# Design review: a minibinder against HypA

The target is the hydrogenase maturation factor HypA from an unclassified Treponema.

Target sequence: MHELPLVRNLLTLILDRAEEAEAEQVVAIELSVGELCDAQPDWIGRYFRLAAKGTIAEDAELRFSVSEARSACSACGREFRPSLGTRARIRCPFCGSDECGLSGGMDYRINSMEVR

Starting binder: QLKIRRLAGGRYRVDLGNLPLFPRLSKALKRLVNREMRESPEGYLTKAEIKEITRDYFEENRDEEAAQ

Backbone model:
């Protein structure tokens, strides 16, 4: 369900940037998906092809990568990759503080596109 | 200013800077998940629970950012 707003935002951004680059065709798009997102790449691709029909991006290949979850320690400021499978409070591996939270891995980002 | 690199076969790579697709919702979601984790009786959330919160959040707020 939430793939439609994702696809709409992606397509709008791609077409705007492709126009700025004076591209004739968008060939590929490199999208990163947060590890903590409930994403369905096959459905995103299907919705994208439908939404992009008739645009210079209609035949673009979507390439997905995963953005790993990240945590930040409020006590020392360092970032680290949390272990989310241990069923335990996140603790900073540098200073031992439990004042840690998630700092990344919960969003969708666009890295680049290939154009011609 | 776009950063463009030439590729083989008459193609070009346009660097888009790892730009978030939902900058406002993603920021608010991060705050929500961290609050839920702190308020959890055990002080943590499983990966599955975090993904469920993320899914429900985007579903409940999809029209706010999509309408802009």
């Amino acid at each position: 369900m939430h793939e439609l707003p994702l696809v709409r935002n992606l397509l709008t951004l791609i077409l705007d940037r492709a126009e700025e680059a004076e591209a004739e065709q968008v060939v590929a798009i490199e999208l990163s998906v947060g590890e903590l997102c409930d994403a369905q790449p096959d459905w995103i691709g299907r919705y994208f092809r439908l939404a992009a029909k008739g645009t210079i991006a209609e035949d673009a290949e979507l390439r997905f990568s995963v953005s790993e979850a990240r945590s930040a320690c409020s006590a020392c400021g360092r970032e680290f990759r949390p272990s989310l499978g241990t069923r335990a409070r996140i603790r900073c591996p540098f200073c031992g503080s439990d004042e840690c939270g998630l700092s990344g891995g919960m969003d969708y980002r666009i890295n680049s596109m290939e154009v011609r | 200013q776009l950063k463009i690199r030439r590729l083989a076969g008459g193609r070009y790579r346009v660097d888009l800077g790892n730009l978030p697709l939902f900058p406002r919702l993603s920021k608010a979601l991060k705050r929500l998940v961290n609050r839920e984790m702190r308020e959890s009786p055990e002080g943590y959330l499983t990966k599955a629970e975090i993904k469920e919160i993320t899914r429900d959040y985007f579903e409940e707020n999809r029209d706010e950012e999509a309408a802009q």

All structures and outcomes here are computed predictions, not measurements.

## The loop at binder positions 21 and 22

Phe22Met + Met37Glu is evaluated against the starting design, the initial baseline, and the predicted effect on binding is neutral. In this loop, Phe22 lies against target Pro5, Leu6 and Tyr108, while methionine keeps only Leu6. In the binder's first helix, Glu37 gives up methionine's hydrophobic contact with target Leu102 and only grazes Ile90. These losses appear tolerable, but the baseline stays.

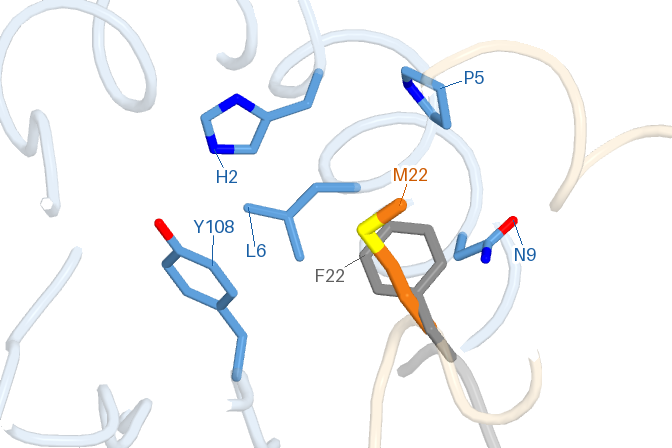
Phe22Met near target Pro5, Leu6 and Tyr108, with the old side chain gray, the new one orange and target residues blue. In every panel, a dashed line is a polar contact in that particular model; a bond that most other predictions lack is treated as absent in the text.

Leu21Asn + Leu29Arg makes for a worse binder in the prediction. Leu21 nestles among target Leu6, Leu10, Tyr108 and Ile110, and its backbone hydrogen-bonds to Asn9 and Tyr108. Asparagine loses nearly all of this, probably because a polar amide suits such a greasy patch poorly. In the first helix, Arg29 turns a faint contact with target Met106 into a backbone hydrogen bond, and its share in the result is unknown.

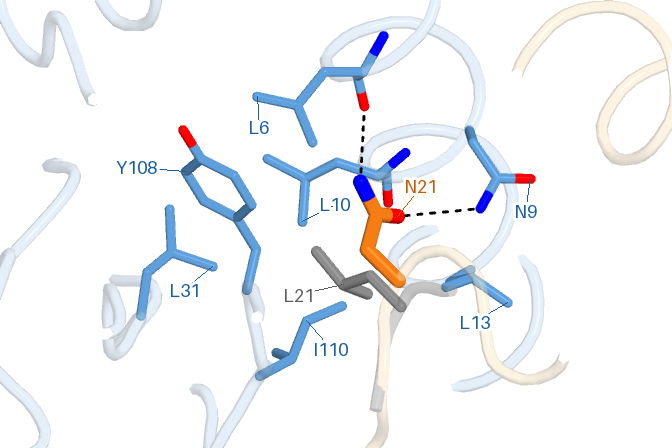
Leu21Asn beside target Leu6, Leu10, Tyr108 and Ile110.

## The interface margins and the first helix

Judged against the baseline, Gly10Gln + Glu65Arg confers no predicted change in binding. Binder loop position 10 only brushes target Val115 and Arg116 with either residue. In the second helix, Arg65 loses glutamate's marginal contact with target Asn9. Both positions seem too peripheral to matter much.

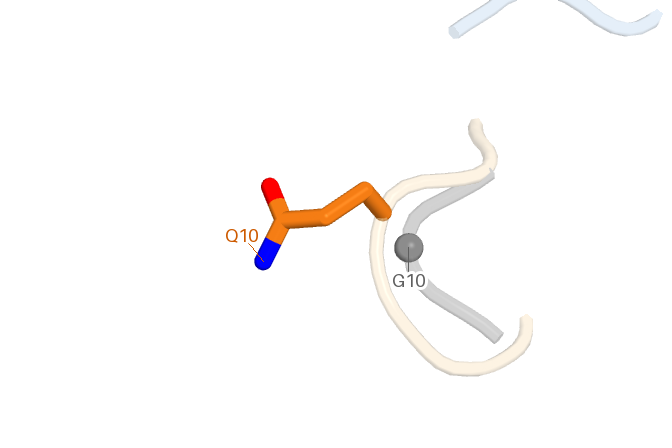
Gly10Gln, with no target residue close enough to be drawn.

With Lys30Leu + Tyr44Thr, modelled binding appears unaffected. In the first helix, Leu30 meets target Leu102, Ser103 and Met106 just as lysine does, suggesting that the charge is dispensable. In a binder loop, Thr44 keeps tyrosine's contacts with target Arg87 and Ala88, reaches Arg89 and hydrogen-bonds to the Ala88 backbone. The added contacts bring no evident benefit.

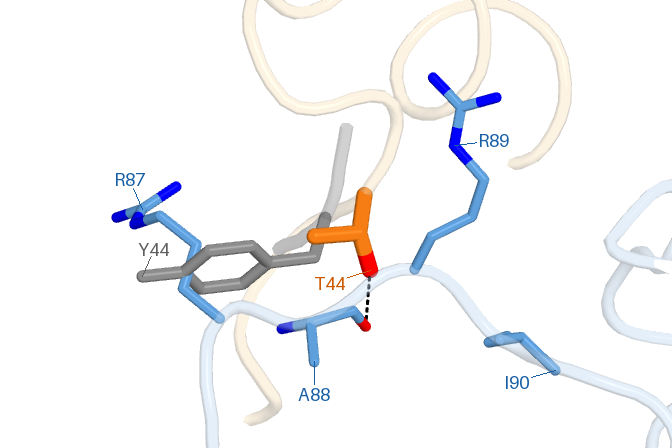
Tyr44Thr beside target Arg87, Ala88 and Arg89.

## The patch around target Tyr108

Next comes Leu21His + Phe22Leu, which is predicted to hurt binding severely. Neither new loop residue holds a steady target contact, so the packing and backbone hydrogen bonds of this segment vanish. Binder Phe58 also loses target Tyr108. Since methionine is tolerated at position 22, the polar histidine ring is the likelier cause, though the pair is not separated.

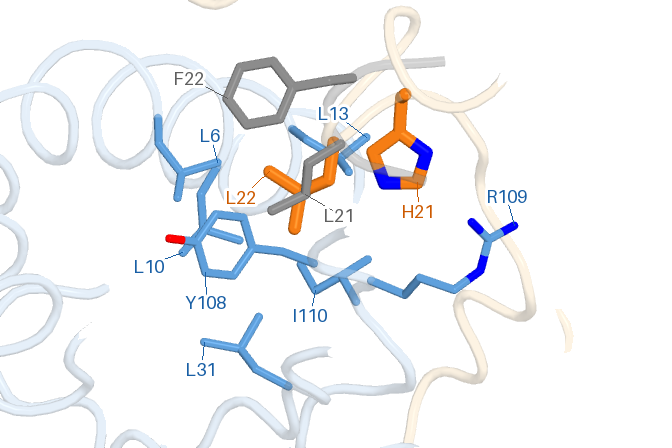
Leu21His + Phe22Leu near target Leu6, Leu10, Tyr108 and Ile110.

For Leu21Ile + Leu29Trp, the predicted effect on binding is unfavorable. Ile21 retains leucine's hydrophobic partners and backbone hydrogen bonds, and Trp29 reaches target Asp107 and Tyr108, where leucine only skims Met106. Binder Lys47 loses target Leu36, but the contacts offer no clear explanation. Isoleucine's branching or tryptophan's bulk could be responsible.

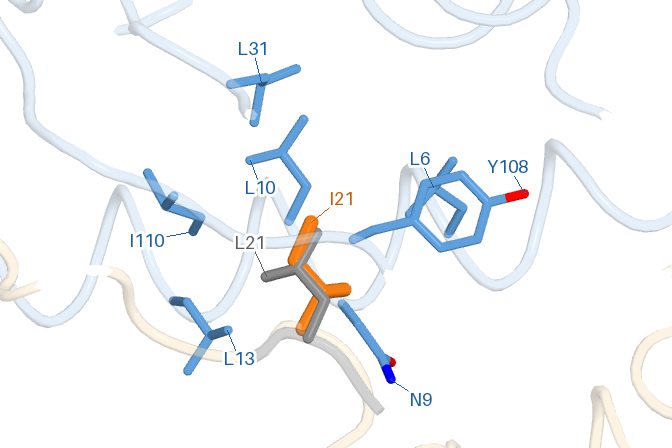
Leu21Ile among target Leu6, Asn9, Leu10, Tyr108 and Ile110.

## The target's C-terminal strand and its neighbors

Arg11Phe + Tyr12Trp leaves predicted binding about the same. In the binder's second strand, Arg11 forms a salt bridge with target Glu114 but sits near the like charges of Arg63 and Arg116. Phenylalanine removes both attraction and repulsion, which may offset each other, and rests against target Val27 and Arg116. Trp12 keeps tyrosine's backbone pairing with target Val115.

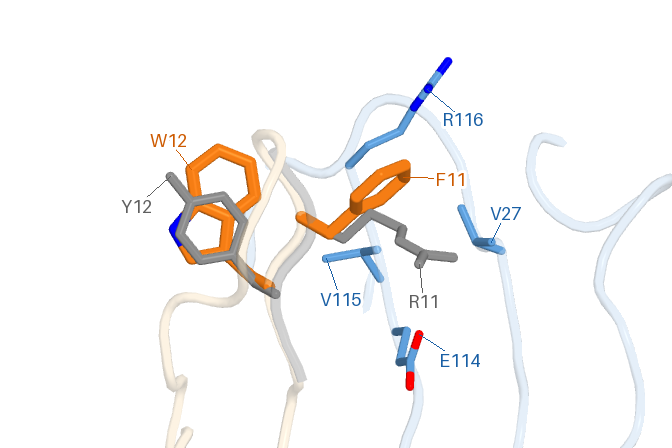
Arg11Phe + Tyr12Trp beside target Val27, Glu114, Val115 and Arg116.

Relative to the baseline, Leu2Trp + Leu16Asn confers diminished predicted binding. Near the binder's N-terminus, Trp2 trades leucine's contacts with target Glu20 and Ala21 for Arg17. Loop residue Leu16 fits among target Arg17, Ile110, Ser112 and Met113 and pairs with the Asn111 backbone. Asparagine is left with only faint contacts, and binder Asn18 loses its backbone pairing with target Ile110. Losing the leucine plausibly loosens the strand pairing.

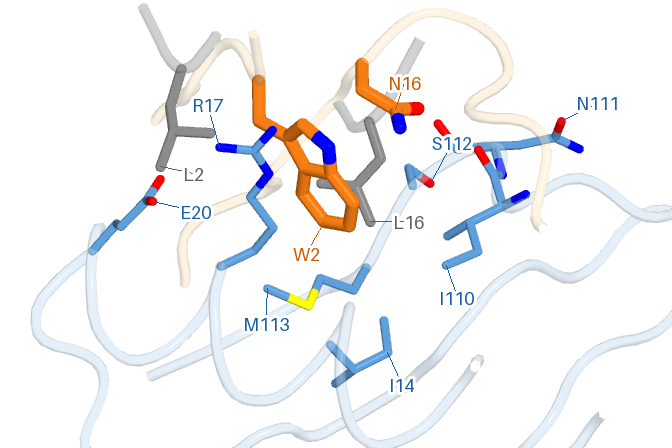
Leu16Asn + Leu2Trp near target Arg17, Glu20, Ile110 and Met113.

In the presence of Leu2Tyr + Phe22Ile, computed binding appears unchanged. Tyr2 also shifts to target Arg17, adding a hydrogen bond, while Ile22, like methionine, retains only target Leu6. That an aromatic residue is tolerated at position 2 points to Asn16 as the likelier problem in the previous mutant.

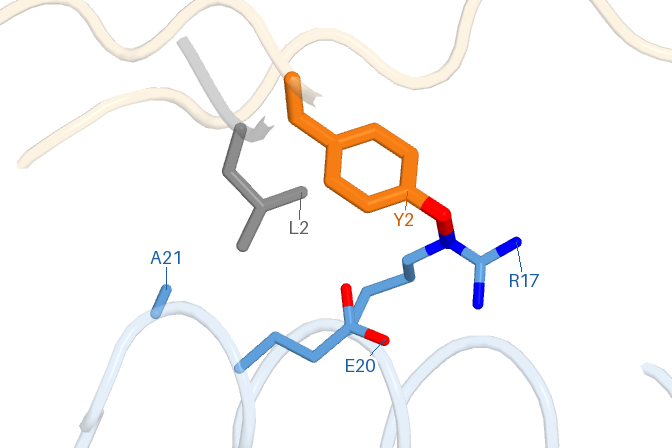
Leu2Tyr near target Arg17, Glu20 and Ala21.

Consider Arg13Gln + Glu59Arg: it is not expected to change binding. In the second strand, Gln13 keeps arginine's contact with target Ser112 but drops the salt bridge to Glu114. In the second helix, Arg59 leaves glutamate's partner, target Met1, and just brushes His2. Neither original charge looks essential.

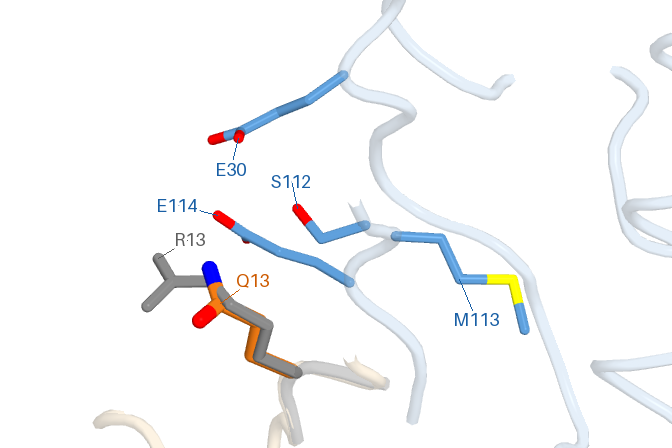
Arg13Gln beside target Ser112 and Glu114.

## The binder's third strand and helices

The predicted call on Leu19Thr + Phe58Tyr is favorable, and this mutant becomes the baseline. In the third strand, Thr19 preserves leucine's contact with target Leu13 and its backbone pairing with Ile110. In the second helix, Tyr58 stays against target Tyr108 and adds a hydrogen bond to the Met106 backbone. Binder Asn18 also gains one to target Asn111. Threonine's preference for strands and tyrosine's hydroxyl may each contribute.

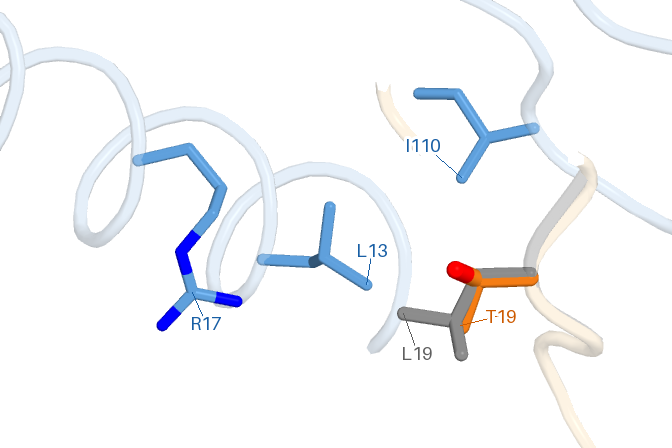
Leu19Thr beside target Leu13, Arg17 and Ile110.

Thr19Met + Val33Phe makes for a weaker predicted binder than this new baseline. Met19 keeps threonine's contacts and adds packing with target Ile110. In the first helix, Phe33 extends from valine's partner, target Met106, to Leu102, which binder Lys30 no longer touches. Crowding is possible, but the contacts do not settle the cause.

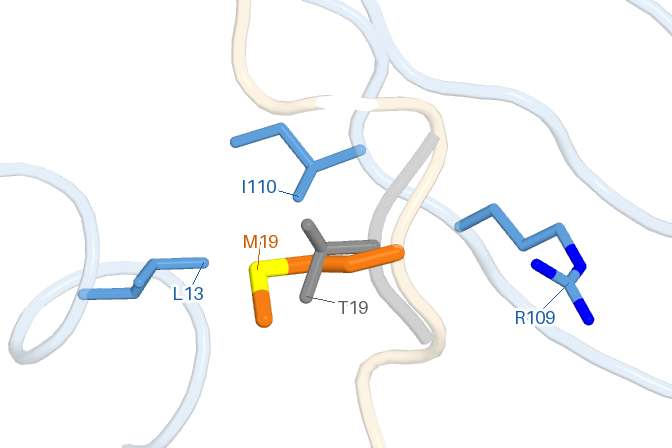
Thr19Met near target Leu13, Arg109 and Ile110.

Compared with the baseline, Arg13Asp + Glu59Pro confers no change in modelled binding. Asp13 only skims target Ser112 and Met113, losing both the Glu114 salt bridge and the unfavorable proximity to Arg63. Pro59 touches target His2, as glutamate does in this baseline. Even a charge reversal and a proline in a helix seem tolerated here.

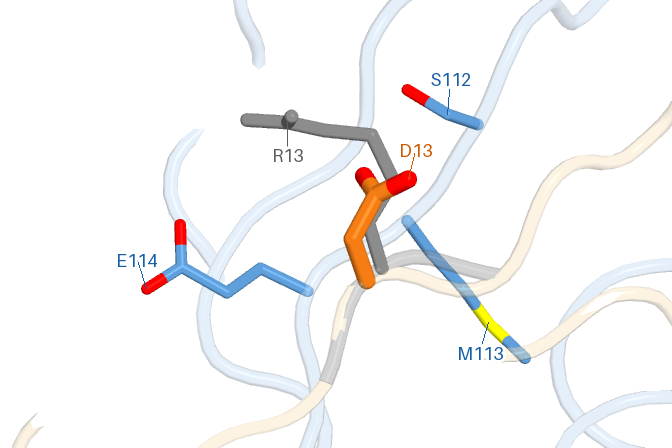
Arg13Asp near target Ser112, Met113 and Glu114.

With Pro20Asn + Arg62Ala, predicted binding appears enhanced, and both substitutions join the baseline. In the third strand, Asn20 lies against target Arg109 as proline does, and in the second helix Ala62 keeps arginine's contact with target Pro5. The gains are elsewhere: binder Leu29 meets target Met106, Tyr58 meets His2, and Glu59 hydrogen-bonds to the Met1 backbone. A less constrained strand or a trimmed helix face may seat better, but neither substitution is tested alone.

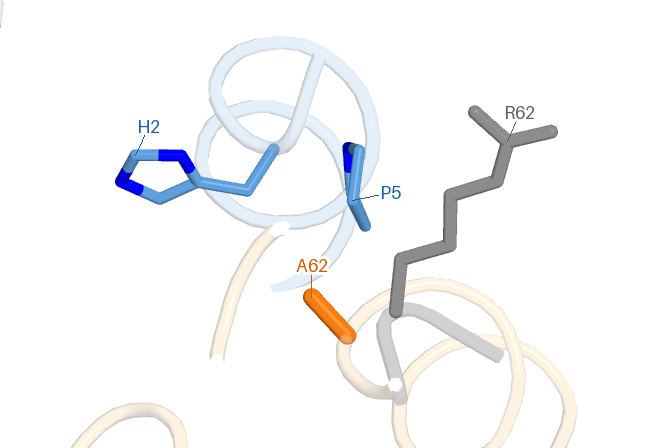
Arg62Ala beside target His2 and Pro5.

## The strand pairing and the target's N-terminus

Take Gly17Lys + Asn18Gly, which is predicted not to alter binding. Loop residue Lys17 pairs with the backbone of target Asn111, which glycine only brushes. In the third strand, Gly18 loses asparagine's packing with target Arg109 and its bond to Asn111, yet keeps its backbone hydrogen bonds to Arg109 and Ile110. The main chain seems to do most of the work here.

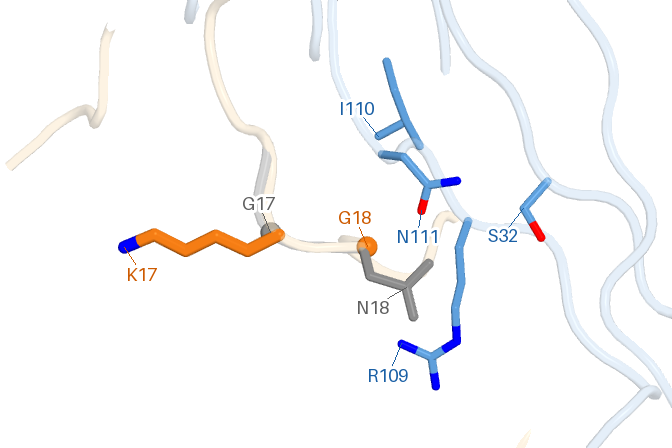
Gly17Lys + Asn18Gly near target Arg109, Ile110 and Asn111.

For Arg13Leu + Glu59Asp, the computed effect on binding is neutral. Binder Leu13 keeps the contact with target Ser112 without arginine's charge interactions. Asp59 moves the hydrogen bonding from target Met1 to His2 and, like glutamate, sits near the like charge of Glu3. Both positions again look permissive, and the baseline stays.

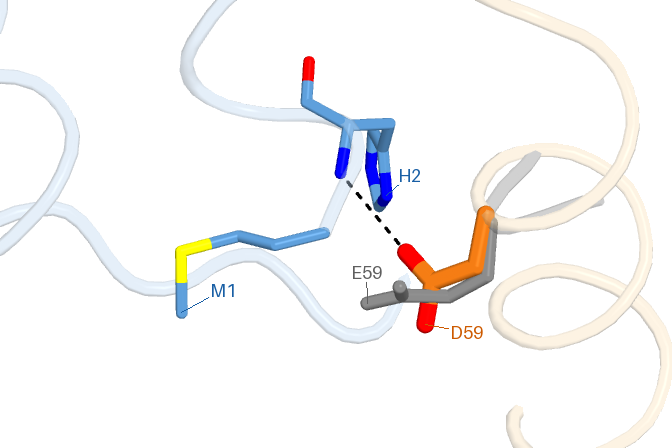
Glu59Asp beside target Met1 and His2.

## The complete interface

The best design carries Leu19Thr + Pro20Asn + Phe58Tyr + Arg62Ala. It is predicted to bind better than the starting design, with a confidently modelled interface.

Final binder: QLKIRRLAGGRYRVDLGNTNLFPRLSKALKRLVNREMRESPEGYLTKAEIKEITRDYYEENADEEAAQ

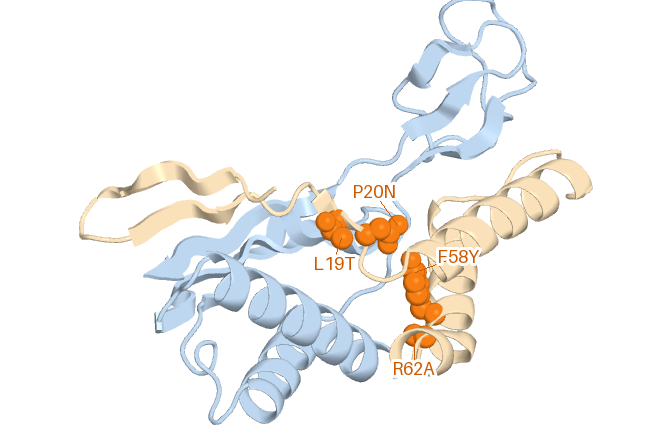
The final complex, with the target pale blue, the binder pale orange and the side chains that differ from the start as orange spheres.

The predictions favor a binder that pairs its backbone with the target from Tyr108 to Val115 and anchors that pairing with hydrophobic side chains. Keep binder Leu21 against target Leu6, Leu10 and Tyr108, and binder Leu16 against target Ile110 and Met113. Mutants with polar residues at these positions fare worse, as does the one containing Ile21. The binder's helices also cover target Leu36, Leu102 and Met106, with salt bridges to Glu35 and Asp38, though much of that surface is untested.

The favored binder pairs are Thr19 with Tyr58, whose hydroxyl can reach the target backbone, and Asn20 with a small Ala62. Binder positions 13 and 59 accept varied chemistry, and position 22 accepts methionine or isoleucine. Be wary of added bulk at binder positions 29 and 33, which appears only in mutants predicted to bind worse, although always alongside another substitution.